# Fitting a minibinder to a nuclear transport factor 2 family protein

A tryptophan, with its broad, flat indole ring, stood out on one strand of the target site, close to a stretch of backbone available for pairing with another strand. The target was a nuclear transport factor 2 family protein from Bacteroidota, and the binder was a 68-residue minibinder. All structures and outcomes here were computed with a structural model, so they are plausible predictions that no experiment has checked.

Target sequence: MKRIVSVIVVLFVVFQLKGQENNQLNRILISAIDSYTTNNKDLVRNKFSLQDTSRYYICMDGLPADFPYGNVQNATFFSLSNLKGIPDSFKHKLKKGINALFISLNISNNQIIITISERIVRRPKKNNLNIAISDWGIFTYEYSCEKQKWELKEPKYGGV

Starting binder sequence: SIYAAMANPPRAGIPMSEAEIKAQYPGVELVSYASKDIAIFRDDELGLEITARKQDDGRFLVLSMRLQ

In the starting model, the binder's fourth strand paired with a target strand, its Leu63, Met65 and Leu67 forming backbone hydrogen bonds with target Ile133, Ile131 and Leu129, respectively. The binder's first helix rested Met6 against target Leu129 and Ile131. In the loop after that helix, the backbone of Pro10 hydrogen-bonded to target Arg119, and Ala12 lay against the target's tryptophan, Trp136. Each design was made from the running best and compared with it.

## The first helix

Changing binder tyrosine 3 to arginine was computed to be favorable. The tyrosine had only grazed target Leu80, Lys126, Asn127 and Leu129, and the arginine just brushed target Ser81. Elsewhere, binder Met6 gained contact with target Leu80 and binder Pro10 with target Ile133, while binder Pro9 lost target Phe102 and Arg119. Arginine suits an exposed helix surface, so the benefit may have come from how the helix and loop settled. This design became the running best.

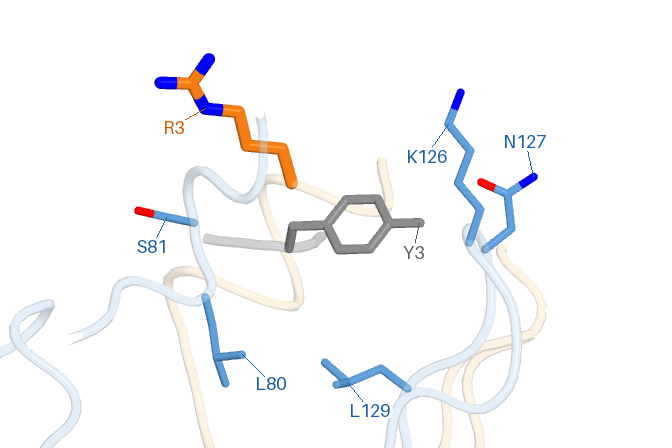
Binder tyrosine 3 (old side chain, gray) to arginine (new side chain, orange), with target Leu80, Ser81, Lys126, Asn127 and Leu129 in blue. Each close-up shows one of several predicted models, with close polar atoms joined by dashes; only those that persist from model to model count as bonds in the text.

Taking the same position from arginine 3 to asparagine was computed to be unfavorable. Asparagine sat more firmly against target Ser81, and new contacts included a hydrogen bond from the backbone of binder Leu67 to target Asn128. However, the recently gained contacts with target Leu80 and Ile133 disappeared. Asparagine is a poor helix former, which may have outweighed its closer fit, and Arg3 stayed.

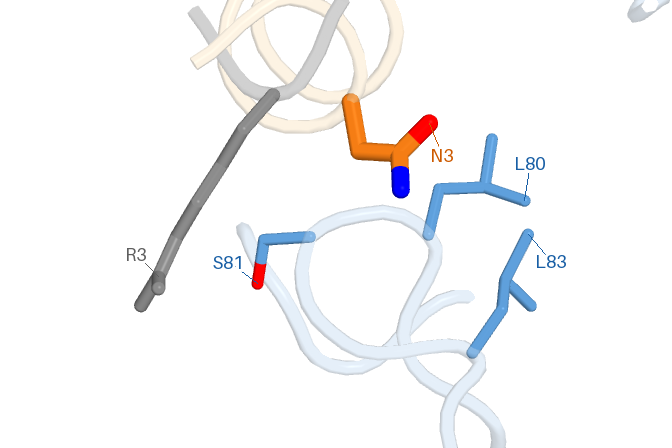
Binder arginine 3 to asparagine, with target Leu80, Ser81 and Leu83.

One turn along the helix, binder methionine 6 to histidine was computed to be unfavorable. Methionine had reached target Leu80, Leu83 and Leu129, whereas histidine kept only Leu129. A flexible, nonpolar chain probably fitted among these leucines better than a rigid, polar ring. Met6 was retained.

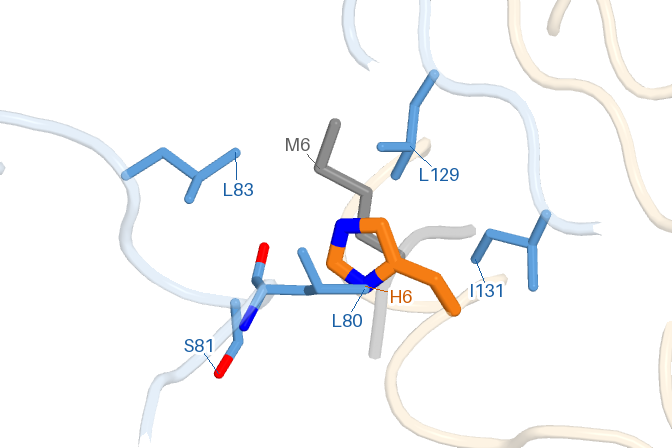
Binder methionine 6 to histidine, with target Leu80, Leu83, Leu129 and Ile131.

## The pairing strand

The edit of binder leucine 67 to phenylalanine was computed to be roughly neutral. The backbone hydrogen bond to target Leu129 survived, and the ring added contact with that residue, but binder Pro10 lost touch with target Ile133. The gain and loss may have offset each other, and the running best kept Leu67.

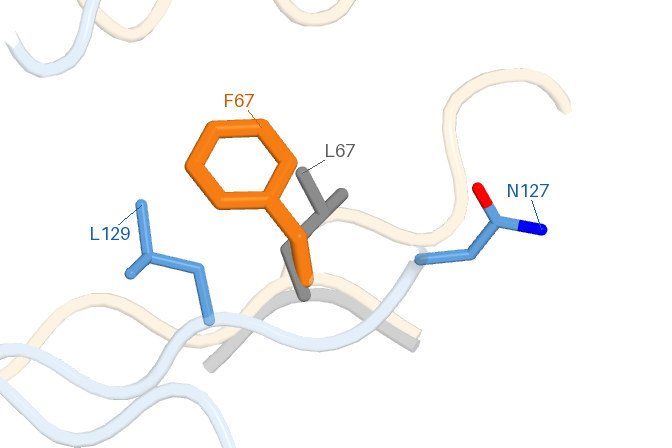
Binder leucine 67 to phenylalanine, with target Asn127 and Leu129.

For binder leucine 63 to phenylalanine, the computed effect was strongly favorable. Both residues made a backbone hydrogen bond to target Ile133 and lay against target Val160. Elsewhere, binder Met6 lost target Leu80 and binder Arg66 lost target Asn130, so the contacts alone did not explain the gain. The larger ring may have filled the nonpolar space beside target Val160 more completely. Phe63 joined Arg3 in the running best.

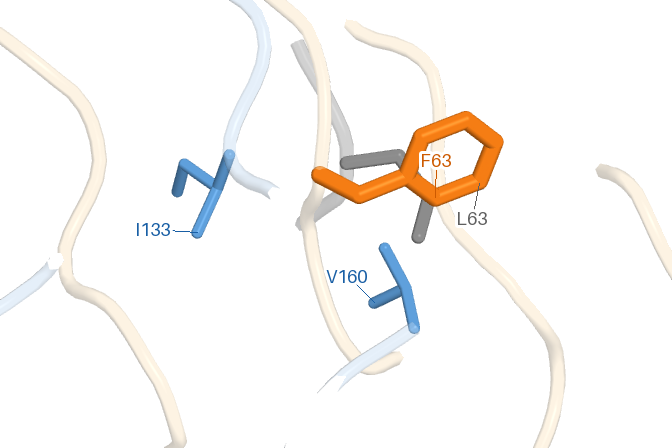
Binder leucine 63 to phenylalanine, with target Ile133 and Val160.

## The loop after the first helix

Changing binder proline 9 to phenylalanine was computed to be unfavorable. In the running best, the proline leaned on target Phe102, but its replacement only skimmed target Arg119. The binder shifted, bringing its Arg3 against target Leu80 and Leu83, while its Ile2 left target Asn127 and its Ala12 left target Ile133. Proline's restricted backbone probably helped shape the loop, and it was kept.

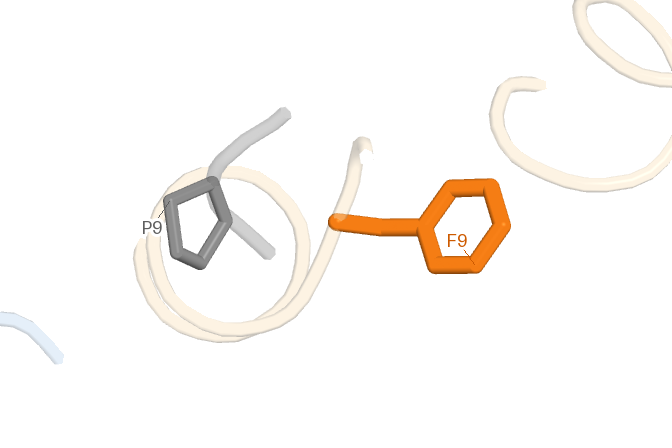
Binder proline 9 to phenylalanine, with the old binder laid onto the new pose.

A charge reversal, binder arginine 11 to aspartate, was computed to be strongly unfavorable. Arginine had made glancing contact with target Arg119 and Ile133, whereas aspartate hydrogen-bonded to target Ser104. Binder Pro10 and Ala12 both lost target Ile133, suggesting that the new bond came at the expense of the loop's nonpolar fit. The running best was unchanged.

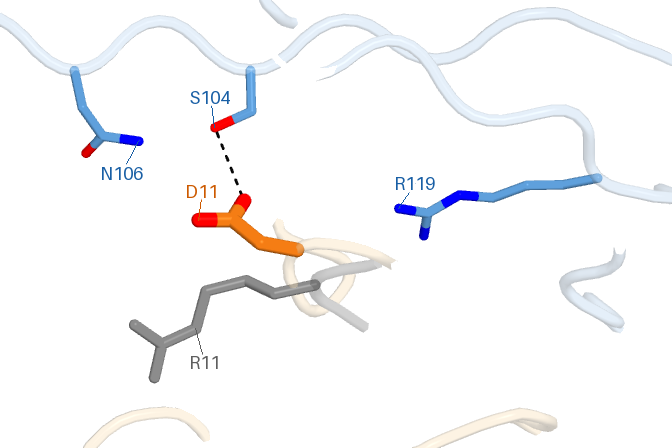
Binder arginine 11 to aspartate, with target Ser104, Asn106 and Arg119.

Farther along the loop, binder methionine 16 to lysine was computed to be strongly unfavorable. Methionine had no consistent contact with the target, yet with lysine the binder could not be placed reliably. No direct contact accounted for this, and the design was set aside.

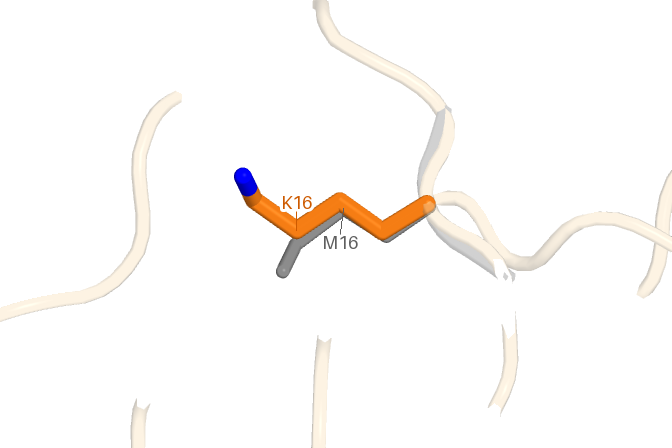
Binder methionine 16 to lysine, with no target residue near enough to draw.

Combining binder arginine 11 to aspartate, isoleucine 14 to valine and methionine 16 to lysine was computed to be favorable. Here Asp11 lightly touched target Arg119 and Ile133, as arginine had, and did not bond to target Ser104. Binder positions 14 and 16 made no lasting target contact before or after, leaving the improvement unexplained. Two of these edits had been strongly unfavorable alone, so their effects evidently depended on context, perhaps through the loop's shape. Val14 was never tried alone, and all three edits entered the running best as a set.

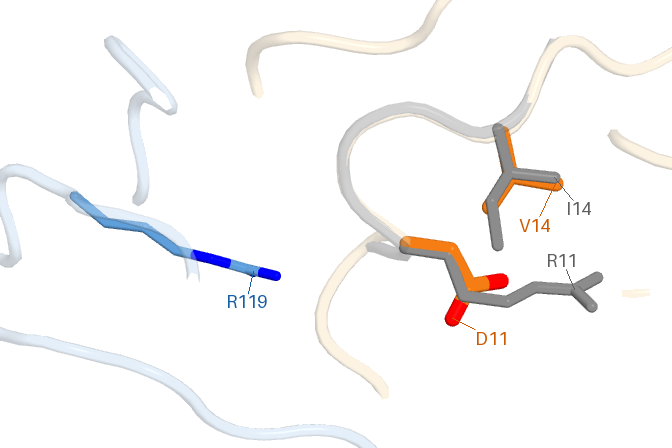
Binder arginine 11 to aspartate and isoleucine 14 to valine, with target Arg119.

## The strand and loop, from target Leu129 to Trp136

Trimming binder leucine 67 to alanine was computed to be unfavorable. The backbone bond to target Leu129 remained, but binder Met6 lost that leucine and met target Ser81, while binder Ile2 gained target Asn128 and Leu129. Since phenylalanine had been tolerated at position 67, some bulk there may have helped seat the binder's helix. Leu67 stayed.

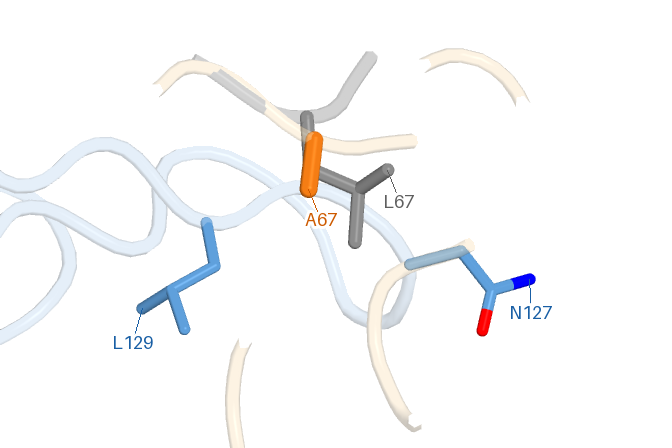
Binder leucine 67 to alanine, with target Asn127 and Leu129.

The computed effect of binder alanine 12 to valine was strongly unfavorable. Alanine had nestled against target Ile133 and Trp136. Valine kept both and also reached target Thr115 and Ser117, but binder Leu61 lost its contact with the tryptophan. The added contacts probably reflected crowding by the branched side chain, and Ala12 was retained.

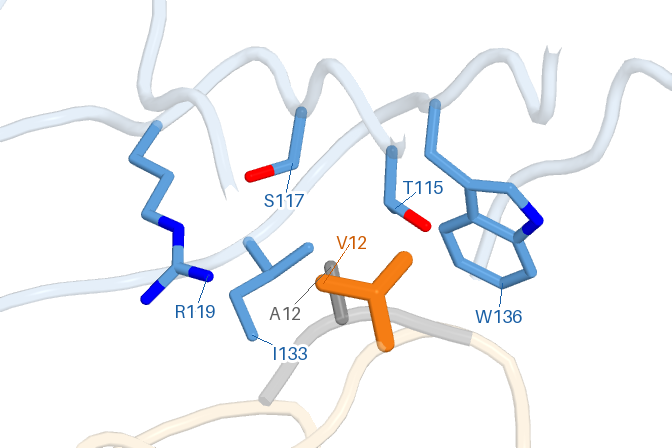
Binder alanine 12 to valine, with target Thr115, Ser117, Ile133 and Trp136.

A design with binder isoleucine 2 to methionine, proline 10 to aspartate and leucine 61 to glycine was computed to be strongly unfavorable. Met2 gave up target Asn127, and Gly61, lacking a side chain, gave up target Trp136. Asp10 hydrogen-bonded to target Ser104 in place of proline's contacts with target Arg119 and Ile133, and the whole binder moved. No single edit could be blamed, and none was kept.

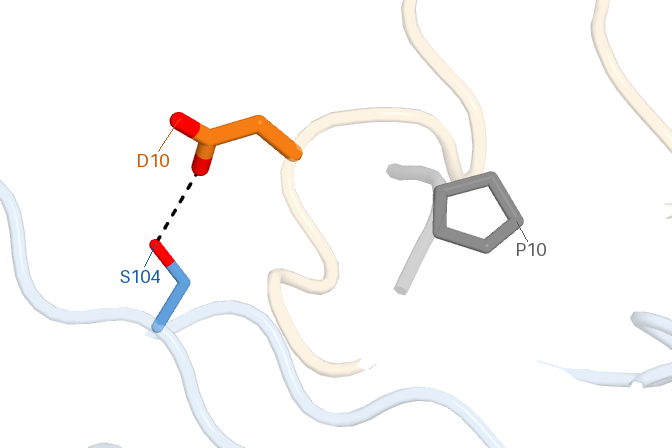
Binder proline 10 to aspartate, with target Ser104 and the old binder laid onto the new pose.

Together, binder leucine 61 to threonine, serine 64 to tryptophan and leucine 67 to tryptophan were computed to be strongly unfavorable. Trp64 pressed against target Ala132, which serine had only brushed. Trp67 kept its backbone bond and lay against target Leu129 and Ile131. However, Thr61 scarcely reached target Trp136, binder Ile2 lost target Asn127, and binder Ala12 lost target Ile133. The added aromatic surface apparently did not offset the costs, although the edits could not be judged separately. The design was dropped.

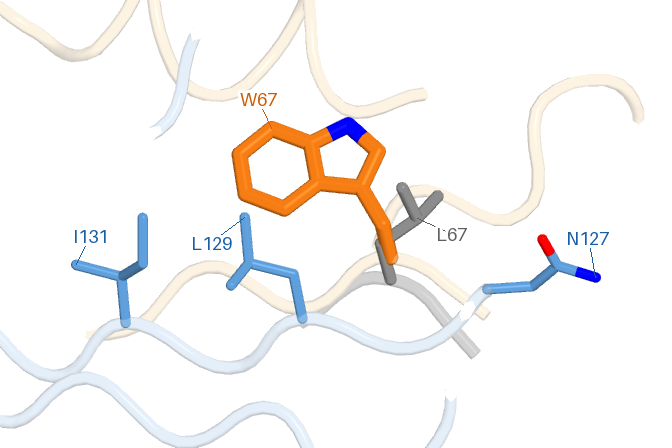
Binder leucine 67 to tryptophan, with target Asn127, Leu129 and Ile131.

Binder proline 10 to tyrosine was computed to be strongly unfavorable. Proline's backbone bond to target Arg119 and its contact with target Ile133 gave way to faint touches on target Ser104 and Arg119. The binder shifted, with its Arg3 bonding to the backbone of target Leu80. Proline had probably held the loop backbone in position for target Arg119, and it remained in the running best.

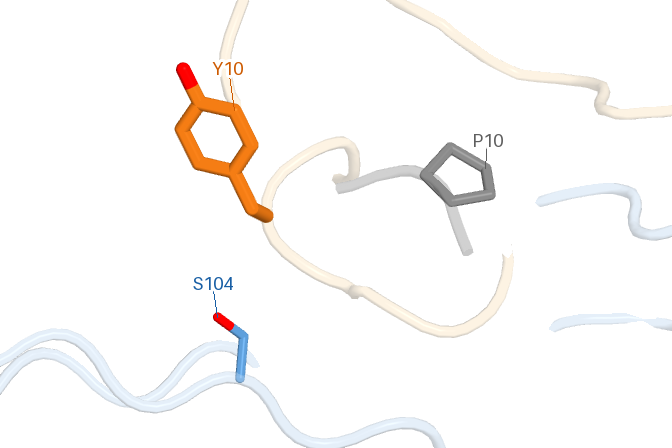
Binder proline 10 to tyrosine, with target Ser104 and the old binder laid onto the new pose.

Returning binder phenylalanine 63 to leucine was computed to be unfavorable. The bond to target Ile133 and the contact with target Val160 again persisted, and binder Ser64 gained firmer contact with target Ala132. The preference for phenylalanine thus held with the edited loop, consistent with a fuller fit against the same partners. Phe63 stayed.

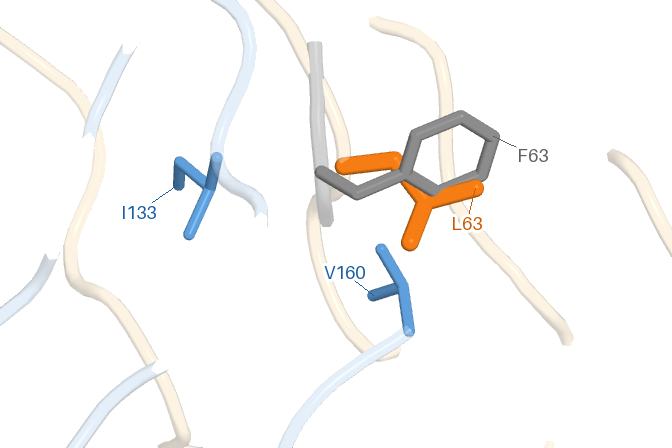
Binder phenylalanine 63 to leucine, with target Ile133 and Val160.

In the middle of the strand, binder methionine 65 to isoleucine was computed to be strongly unfavorable. The backbone bond to target Ile131 held, and the binder's helix gained contacts with target Asp61, Leu80 and Ile131. Meanwhile, binder Pro10 and Ala12 lost target Ile133, and binder Ile2 lost target Asn127. Isoleucine usually suits strands, but its branching near the backbone may have disturbed how the helix and loop sat. Met65 was kept.

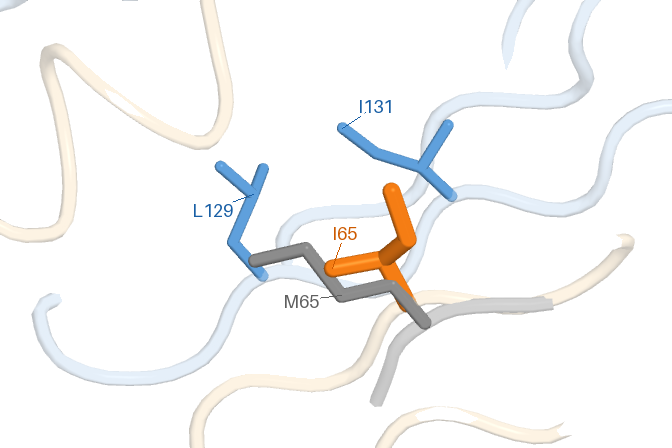
Binder methionine 65 to isoleucine, with target Leu129 and Ile131.

## The surroundings of target Trp136

Enlarging binder alanine 12 to leucine was computed to be strongly unfavorable. Whereas alanine had fitted against target Ile133 and Trp136, the leucine design had no dependable placement on the target. As with valine, a shortage of room was the likely cause, and the edit was discarded.

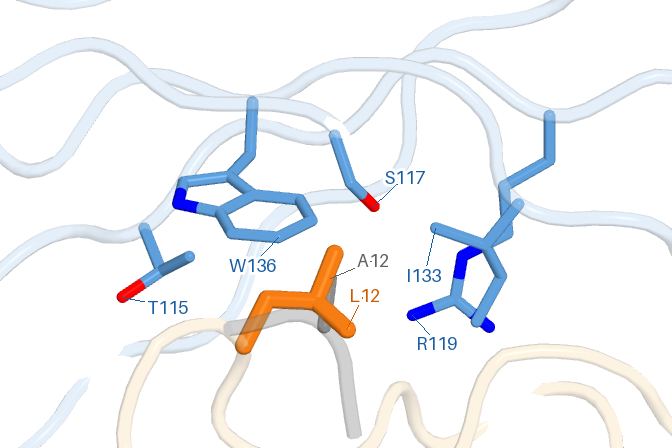
Binder alanine 12 to leucine, with target Thr115, Ser117, Ile133 and Trp136.

With binder alanine 12 to asparagine, the computed outcome was strongly unfavorable. The model could not settle on a bound arrangement, so no new contacts could be trusted. Polar and nonpolar replacements had both fared badly beside target Ile133 and Trp136, pointing to size as the shared problem. Ala12 stayed.

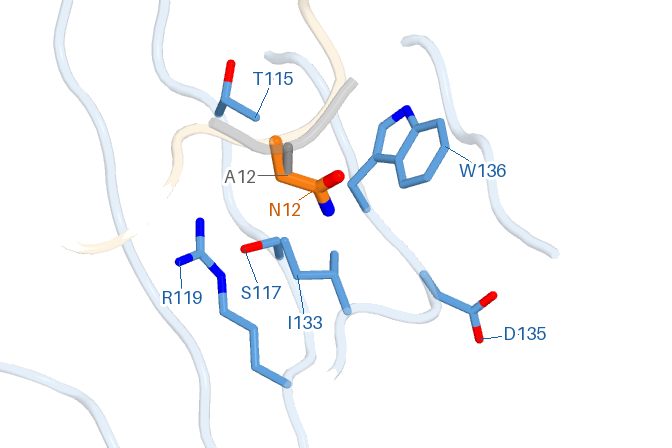
Binder alanine 12 to asparagine, with target Thr115, Ser117, Ile133, Asp135 and Trp136.

The combination of binder aspartate 11 to glutamine, leucine 61 to phenylalanine and glutamine 68 to phenylalanine was computed to be strongly unfavorable. Gln11 grazed target Arg119 and Ile133 as aspartate had, and the light contacts at binder position 68 narrowed from target Asn127, Asn128 and Asn130 to Asn128 alone. Phe61 lost the contact that leucine had made with target Trp136. That loss may have mattered, but it was not isolated, and the running best stood.

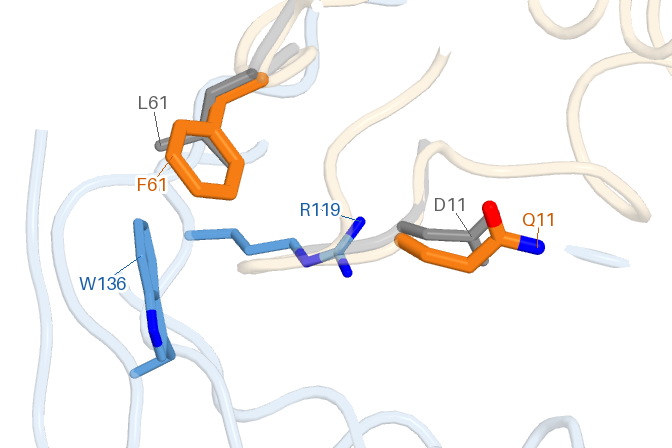
Binder aspartate 11 to glutamine and leucine 61 to phenylalanine, with target Arg119 and Trp136.

## The whole interface

The best design overall carried tyrosine 3 to arginine, arginine 11 to aspartate, isoleucine 14 to valine, methionine 16 to lysine and leucine 63 to phenylalanine. It was computed to be strongly favorable relative to the start, and its interface was predicted with confidence.

Final binder sequence: SIRAAMANPPDAGVPKSEAEIKAQYPGVELVSYASKDIAIFRDDELGLEITARKQDDGRFLVFSMRLQ

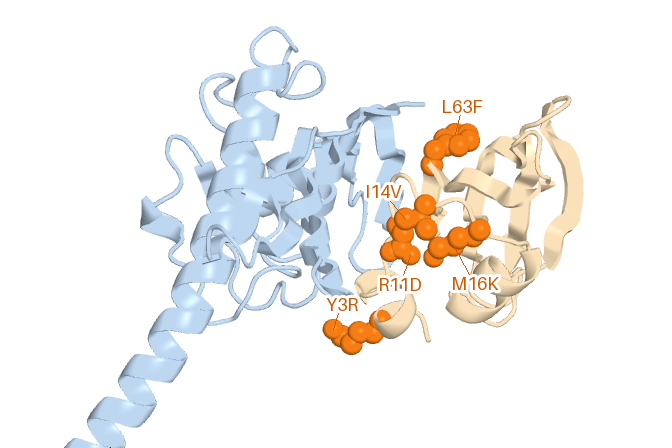
The final complex, with the target in pale blue, the binder in pale orange and the side chains that differ from the start as orange spheres.

Against this target, the predictions favored a binder strand whose positions 63, 65 and 67 paired with the backbone of target Ile133, Ile131 and Leu129. Side chains mattered even when that pairing held. The clearest gain came from phenylalanine at 63, beside target Val160. Flexible methionine was preferred to isoleucine at 65, and leucine or phenylalanine served at 67 where alanine fell short. On the binder's helix, the predictions favored arginine at 3 and methionine at 6, the latter against target Leu129.

In the binder's loop, they favored proline at 9 against target Phe102, proline at 10 against target Arg119 and Ile133, and a small alanine at 12 against target Ile133 and Trp136. Binder Leu61 also met that tryptophan, although it was only ever changed alongside other positions. Binder Asp11, Val14 and Lys16 were favored as a group. The predictions argued against enlarging position 12, putting aromatic rings in place of the loop prolines, taking Asp11 or Lys16 alone, and adding contacts at the cost of the fit around target Ile133 and Trp136.